A phenylalanine near the end of the target sequence, from the flagellar hook-length control protein FliK of Bacillus cereus, offers its ring to a cluster of nonpolar side chains on a 69-residue minibinder. All structures and binding outcomes described here are computed, and none has been tested by experiment.

Target: MGGNVTFNTNGPIIGTALTHITGTGNIIINTIGTYVAEFQLVATRENQFSFALNGTPIPGGRFGTGSPHSINQGTVAFTVTAVPSTLTLINNISSAGTITLSNNDGGSLTSVSASISIFQVG

Starting binder: DNFLFIYPGPMPLEEQMSRSLGLVRLVFGLSDEQMARVYRRYREVLKEESDPSSIMKRLLAFVRRMKAQ

The two are predicted to dock like this:
Amino acid sequence: MGGNVTFNTNGPIIGTALTHITGTGNIIINTIGTYVAEFQLVATRENQFSFALNGTPIPGGRFGTGSPHSINQGTVAFTVTAVPSTLTLINNISSAGTITLSNNDGGSLTSVSASISIFQVG
Amino acid sequence: DNFLFIYPGPMPLEEQMSRSLGLVRLVFGLSDEQMARVYRRYREVLKEESDPSSIMKRLLAFVRRMKAQ
């Protein structure tokens, strides 16, 4: 069982279809339509993550890396047919168990450990 | 347009914009030349805007005009 990845900071947000309260792992989708979402993350252990819509993993939205301290990245398209809906990025039962994000790989300065981008395409 | 970009900690404006525009490039199928035009527009927009959402909104409008030609 995986936990949700949480995000403390909002970057650009355009329109009213997508909202996020900082500190949470919940992206609220308020408009029916078709969306593309992308994540990137770096963790201290090998891992498997998936986008989930209303708690259900999105088909084609599960991505993994077999290496510690490596990028895991994925892009998925999905359709929202009822609103509000909640999008999350979940630990998809990674073999290593609980996954800790890493923000200091390769150097002494803090680096970005994760991000999500979402755009409504239809 | 409806767009969202989120991350866990502080991120410089330049990185916020480059990561956000990465998805825009993918969605609109932008060429390297088109992306160069977008970045030139971004530098002009920076003279008037400092808010990431406002900047991104203007850049998306530019992308849509460019693709409509």

That ring is the target's Phe119, touched by the binder's Phe3, Leu23, Val27, Phe28 and Leu60. The binder's first strand pairs with target residues Asn8 to Ile14 on one side and Ile116 to Gln120 on the other, while its helices cover the adjoining surface. Each variant is compared with the baseline, the best design so far, and all substitutions are in the binder.

V38I enlarges a second-helix valine that has no steady contact with FliK. The substitution is predicted to strengthen binding and joins the baseline. Ile38 has no steady contact either, so the interface does not explain the gain.

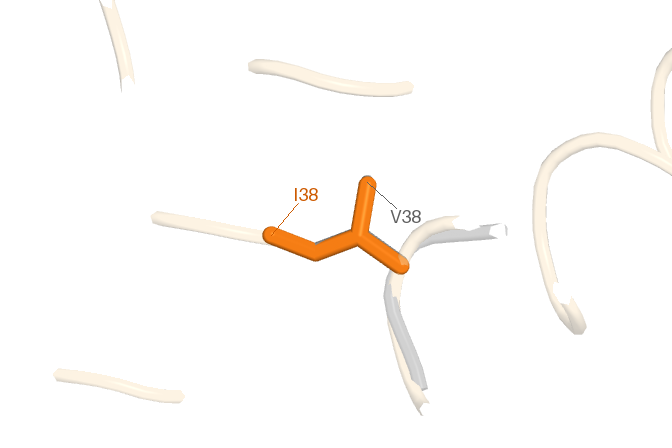
V38I, with the old side chain gray and the new one orange; target residues, blue in close-ups, are too distant to appear. Dashes in these pictures mark polar contacts in a single prediction; a bond that most other predictions lack is treated as absent in the text.

S53W replaces a third-helix serine that hydrogen-bonds to the backbone of target Ile13. Predicted affinity is far lower. The binder can no longer be placed reliably, probably because tryptophan loses the bond and is too bulky to sit so near the target backbone.

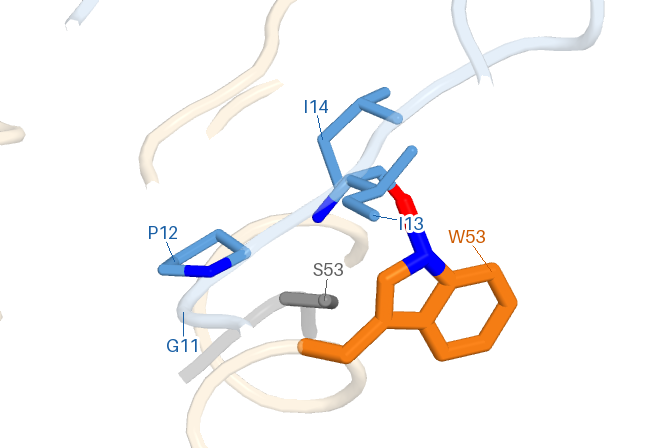
S53W beside target Gly11, Pro12, Ile13 and Ile14.

L4A shortens a strand leucine lying against target Ile13, Leu18, Thr19 and Ile27. The modelled interaction gets weaker. Ala4 keeps its backbone pairing with target Ile118 but packs only against Leu18, which suggests that filling this largely nonpolar patch helps.

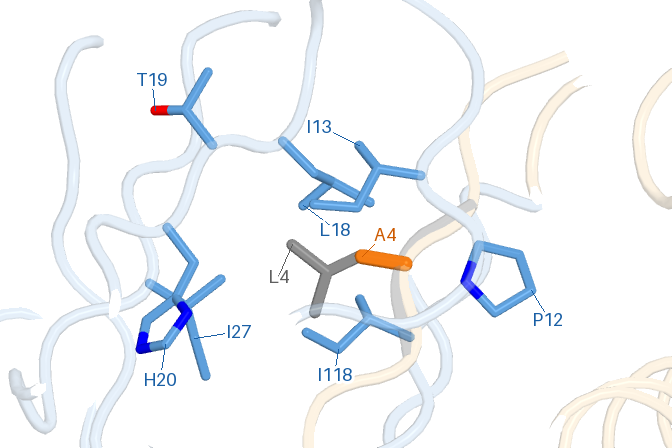
L4A among target Ile13, Leu18, Thr19, Ile27 and Ile118.

M11V+L23I alters a loop methionine touching target Val112 and a first-helix leucine resting on target Ser117, Ile118 and Phe119. Together they are predicted to weaken binding greatly. Both positions keep their partners and Ile23 adds target Val36, although binder Asp1 leaves Phe119. Branching near the backbone may fit poorly, but neither substitution can be blamed alone.

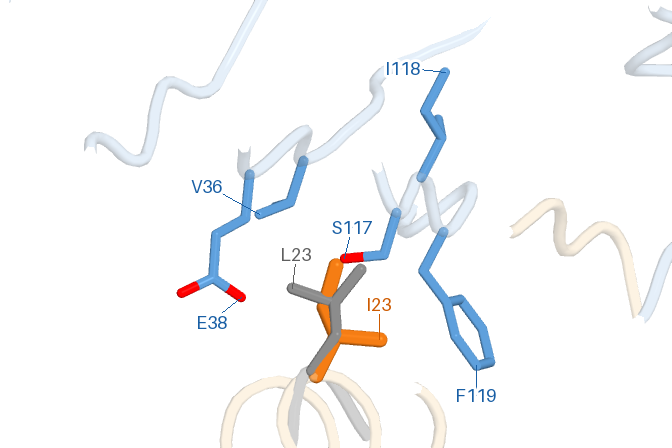
L23I with target Val36, Ser117, Ile118 and Phe119.

F5E puts a carboxylate in place of a strand ring that contacts target Pro12, Ser115 and Ser117. Predicted affinity is higher, and the baseline becomes V38I+F5E. Glu5 retains the backbone pairing and hydrogen-bonds to Ser117, a plausible source of the gain. Nearby, binder Pro8 gains a backbone hydrogen bond with target Asn8.

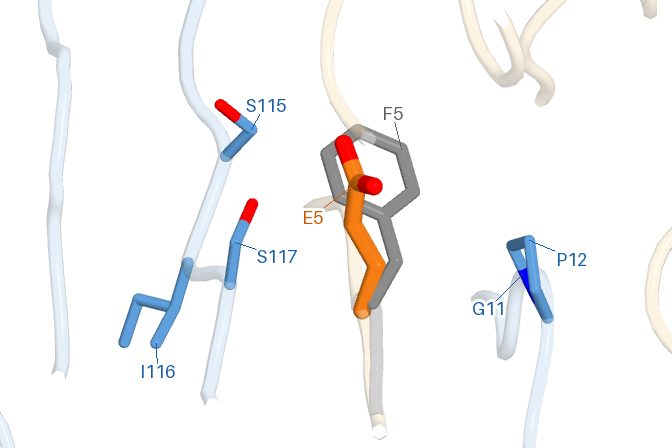
F5E facing target Pro12, Ser115 and Ser117.

S53D exchanges the serine bonded to the backbone of target Ile13 for aspartate. The modelled interaction gets much weaker. Asp53 only grazes target Asn10, and binder Pro52 loses target Pro12. Serine's hydroxyl can donate a hydrogen bond, which a charged aspartate side chain cannot, and this may account for the loss.

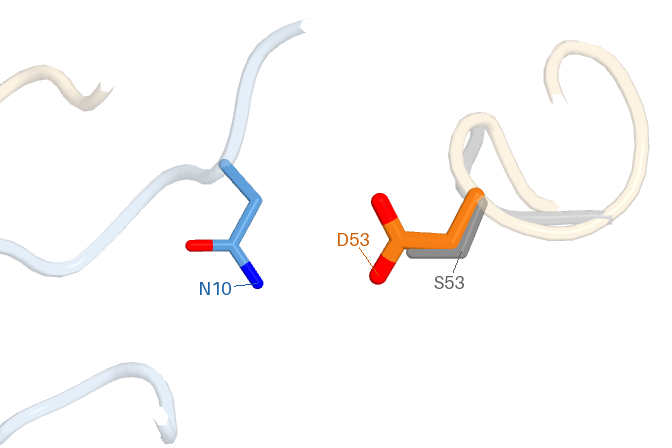
S53D near target Asn10, with the old binder laid onto the new pose.

I6V trims a strand isoleucine that touches target Phe7, Asn10, His20, Ile27 and Ile116. Predicted affinity is essentially unchanged, and the baseline keeps Ile6. Valine gives up Asn10 and Ile27 but holds the rest, apparently enough for this pocket.

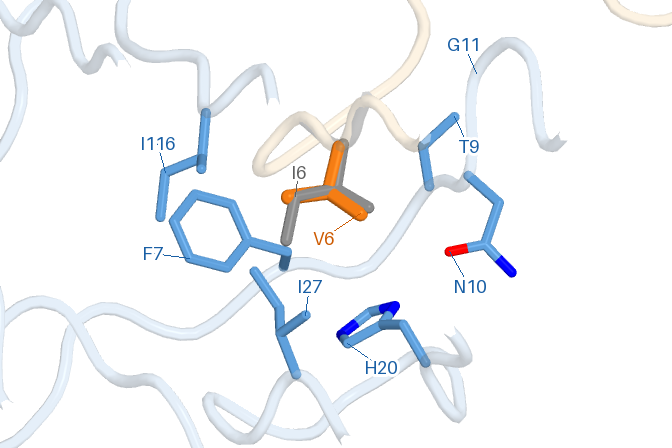
I6V among target Phe7, Asn10, His20, Ile27 and Ile116.

M11F brings an aromatic ring to the loop position that rests on target Val112. It is predicted to weaken binding. Phe11 still reaches Val112, but binder Glu15 no longer does, so perhaps the rigid ring adapts less readily than methionine.

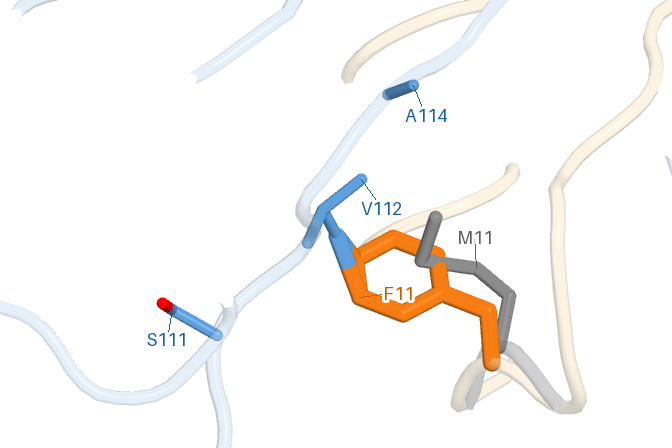
M11F beside target Ser111, Val112 and Ala114.

Y7H changes a strand tyrosine lying over target Thr9, Gly11 and Ser115. Predicted affinity is lower. His7 preserves the backbone bonds to target Asn8 and Thr9 but none of the packing, presumably because its smaller ring cannot span this surface.

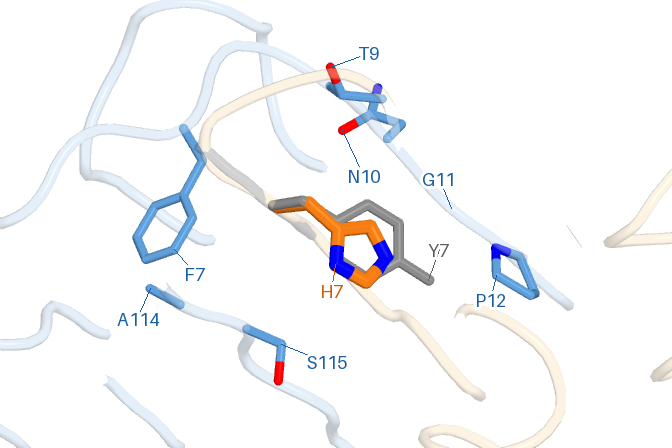
Y7H with target Thr9, Gly11 and Ser115.

L4D places an acid where leucine meets target Ile13, Leu18, Thr19 and Ile27. The modelled interaction gets far weaker, and no dependable bound arrangement emerges. The likely cost is burying a charge among nonpolar side chains.

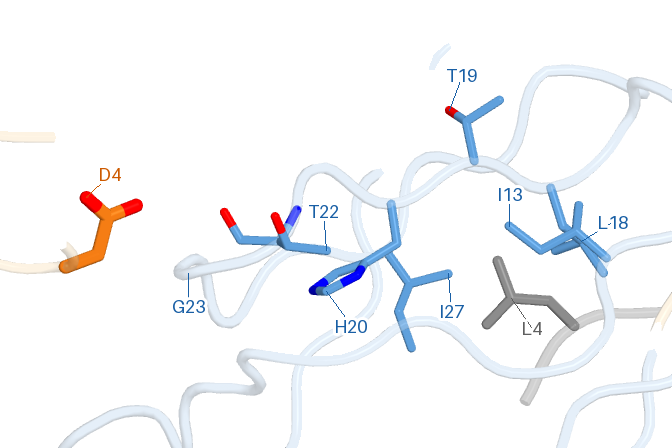
L4D laid onto the earlier design's pose, near target Ile13, Leu18, Thr19 and Ile27.

P8A+S53D replaces both the proline packed against target Phe7, Leu101 and Ala114 and the serine bonded to target Ile13. The pair is predicted to weaken binding sharply, leaving the binder's position uncertain. S53D is very damaging alone, so this says little about Ala8.

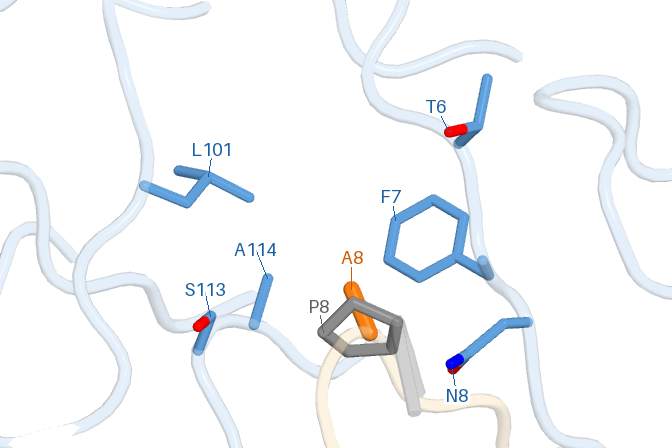
P8A near target Phe7, Asn8, Leu101 and Ala114.

E15G removes a first-helix side chain that touches target Val112. The modelled interaction is about as strong as before, and Glu15 stays in the baseline. Glycine makes no lasting contact, while binder Gln16 reaches target Pro12, so the glutamate's contact seems dispensable.

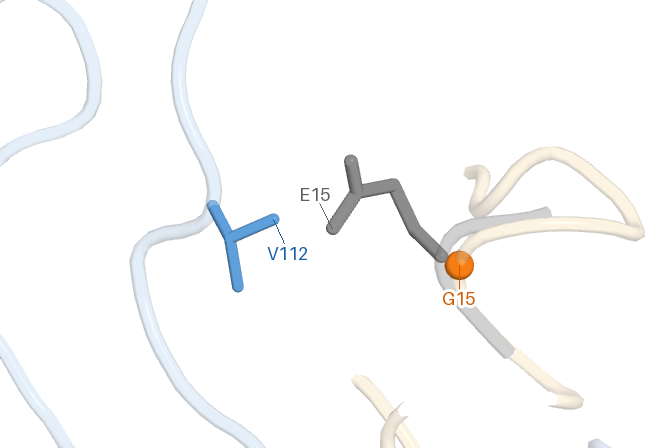
E15G beside target Val112.

E5M swaps the glutamate hydrogen-bonded to target Ser117 for a nonpolar chain of similar length. Predicted affinity drops. Met5 lies against target Pro12 and Ser117 without that bond, and binder Pro8 loses its backbone pairing with target Asn8. Either loss could contribute.

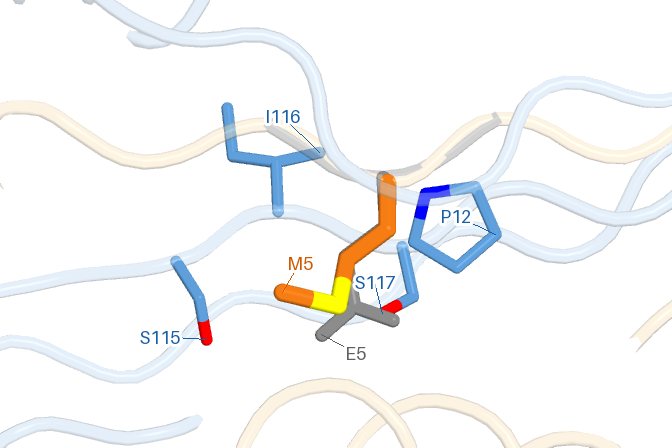
E5M facing target Pro12, Ser115 and Ser117.

S20D modifies a first-helix serine that only brushes target Pro12. Binding is predicted to be much weaker, with no trustworthy placement of the binder. There may be too little room or water here for a carboxylate, though so faint a contact cannot settle the cause.

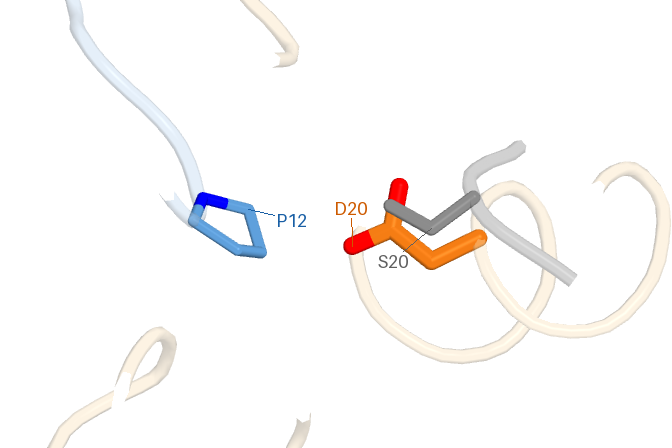
S20D next to target Pro12.

E5F+P8A restores phenylalanine in place of the glutamate bonded to target Ser117, and replaces the proline against target Phe7, Leu101 and Ala114. The modelled interaction gets stronger, making V38I+P8A the baseline. Phe5 covers target Pro12 and Ser115 to Ser117, Ala8 forms backbone bonds with target Ser113 and Ala114, and binder Pro10 settles on target Thr110 and Ser111. Alanine has the backbone NH that proline lacks, which probably extends the strand pairing. This design differs from the earlier V38I baseline only by P8A, supporting a role for Ala8.

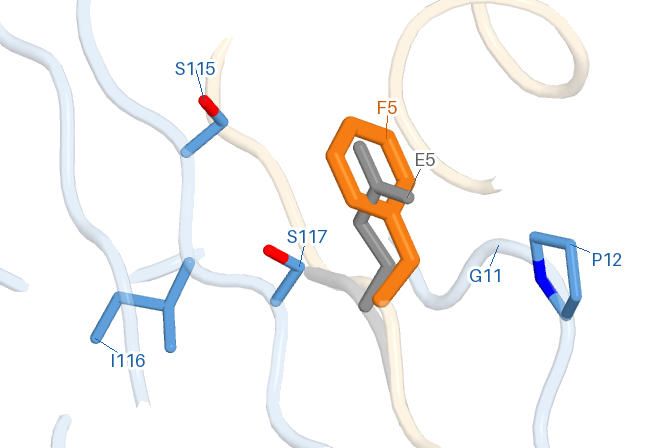
E5F with target Pro12, Ser115, Ile116 and Ser117.

I6R introduces a long, charged side chain where isoleucine contacts target Phe7, Asn10, His20, Ile27 and Ile116. Predicted affinity falls steeply. Arg6 hydrogen-bonds to target Asn10, Gly11 and His20 but stops packing against Ile27 and Ile116. The new bonds apparently cannot repay the lost nonpolar contact and the confinement of a charge.

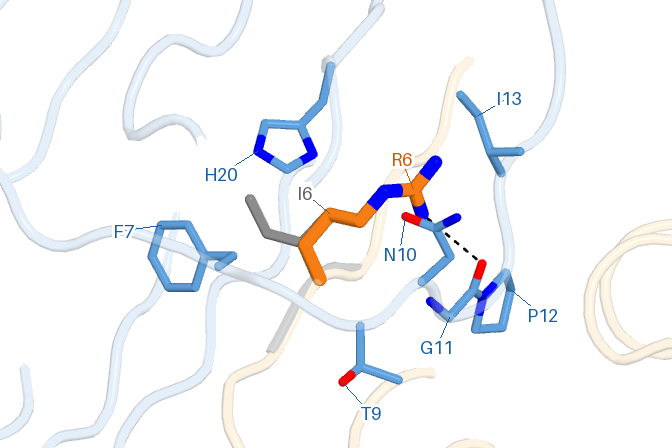
I6R among target Phe7, Asn10, Gly11 and His20.

L23N+K57R changes the leucine on target Ser117, Ile118 and Phe119, along with a third-helix lysine on target Ile14. The combination is predicted to weaken binding. Asn23 hydrogen-bonds to Ser117 but loses Ile118 and Phe119, and Arg57 scarcely reaches target Ile13 and Ile14. Reduced packing at either position could be responsible.

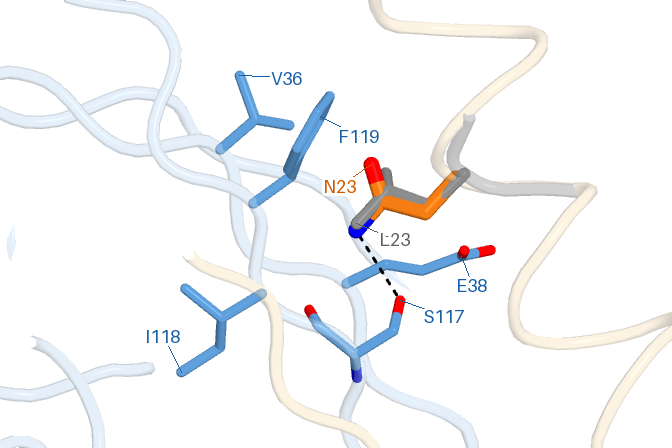
L23N beside target Ser117, Ile118 and Phe119.

G9Q adds a side chain to the loop glycine whose backbone bonds to target Asn8. The modelled interaction gets far weaker. Gln9 finds target Asn103, Thr110 and Ser113, but binder Ala8 loses its bond to Ser113, and binder Pro10 leaves target Thr110 and Ser111. Glycine likely permits a loop shape on which its neighbors depend.

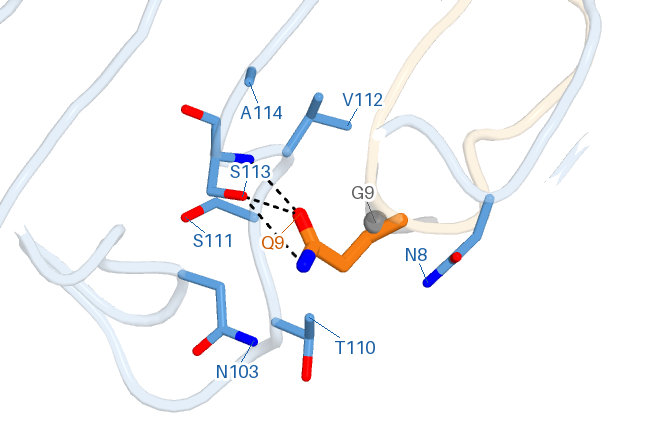
G9Q near target Asn8, Asn103, Thr110 and Ser113.

L4A+K57I shortens the leucine against target Ile13, Leu18, Thr19, Ile27 and Ile118, and replaces the lysine on target Ile14. Predicted affinity holds roughly level, and the baseline stands. Ala4 packs against only Ile13 and Leu18, while Ile57 keeps Ile14. Given the earlier cost of L4A, the nonpolar Ile57 may compensate, or this baseline may tolerate alanine better.

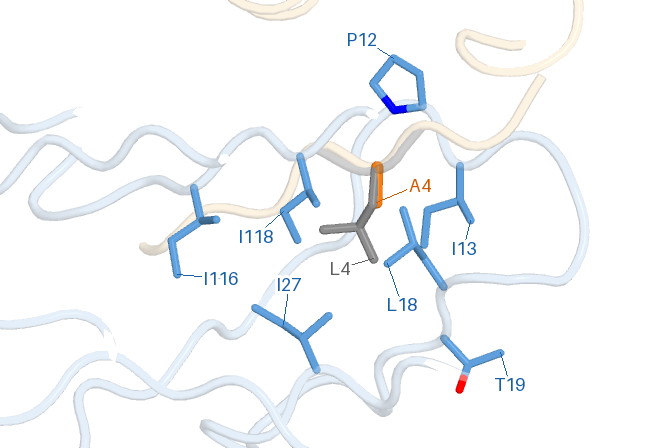
L4A with target Ile13, Leu18, Thr19, Ile27 and Ile118.

The best design overall is V38I+P8A, with a confidently modelled interface and a predicted affinity far above that of the start.

Its sequence is: DNFLFIYAGPMPLEEQMSRSLGLVRLVFGLSDEQMARIYRRYREVLKEESDPSSIMKRLLAFVRRMKAQ

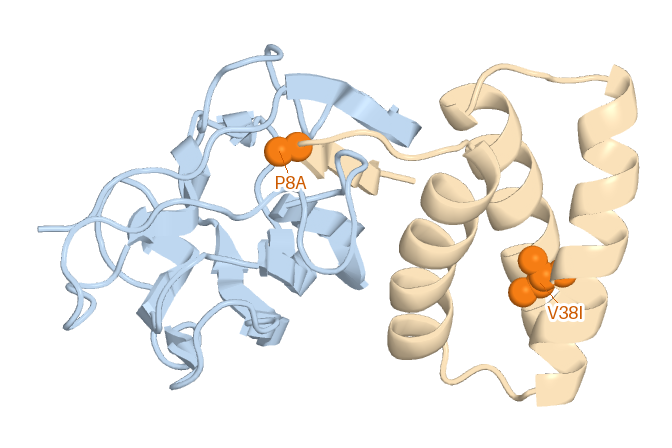
The final complex, with the target pale blue, the binder pale orange, and binder Ala8 and Ile38 side chains as orange spheres.

Against FliK, the predictions favor a binder strand, residues 2 to 8, that pairs with the target along both edges. That strand does best with leucine at 4, isoleucine or valine at 6, and tyrosine rather than histidine at 7. Glutamate is preferred at 5 while Pro8 is present, but Phe5 with Ala8 is the best combination tried. The following loop favors Gly9 and Met11, and Ile38 helps without steady target contact.

On the helices, the predictions favor keeping the nonpolar cover over target Phe119, including binder Leu23, and the small serines at binder positions 20 and 53. They argue against charge in the pockets at 4 and 6, aspartate at 20 or 53, and added bulk at 9 or 53. New side-chain hydrogen bonds, such as those of binder Arg6 and Gln9, need not make up for the packing they displace.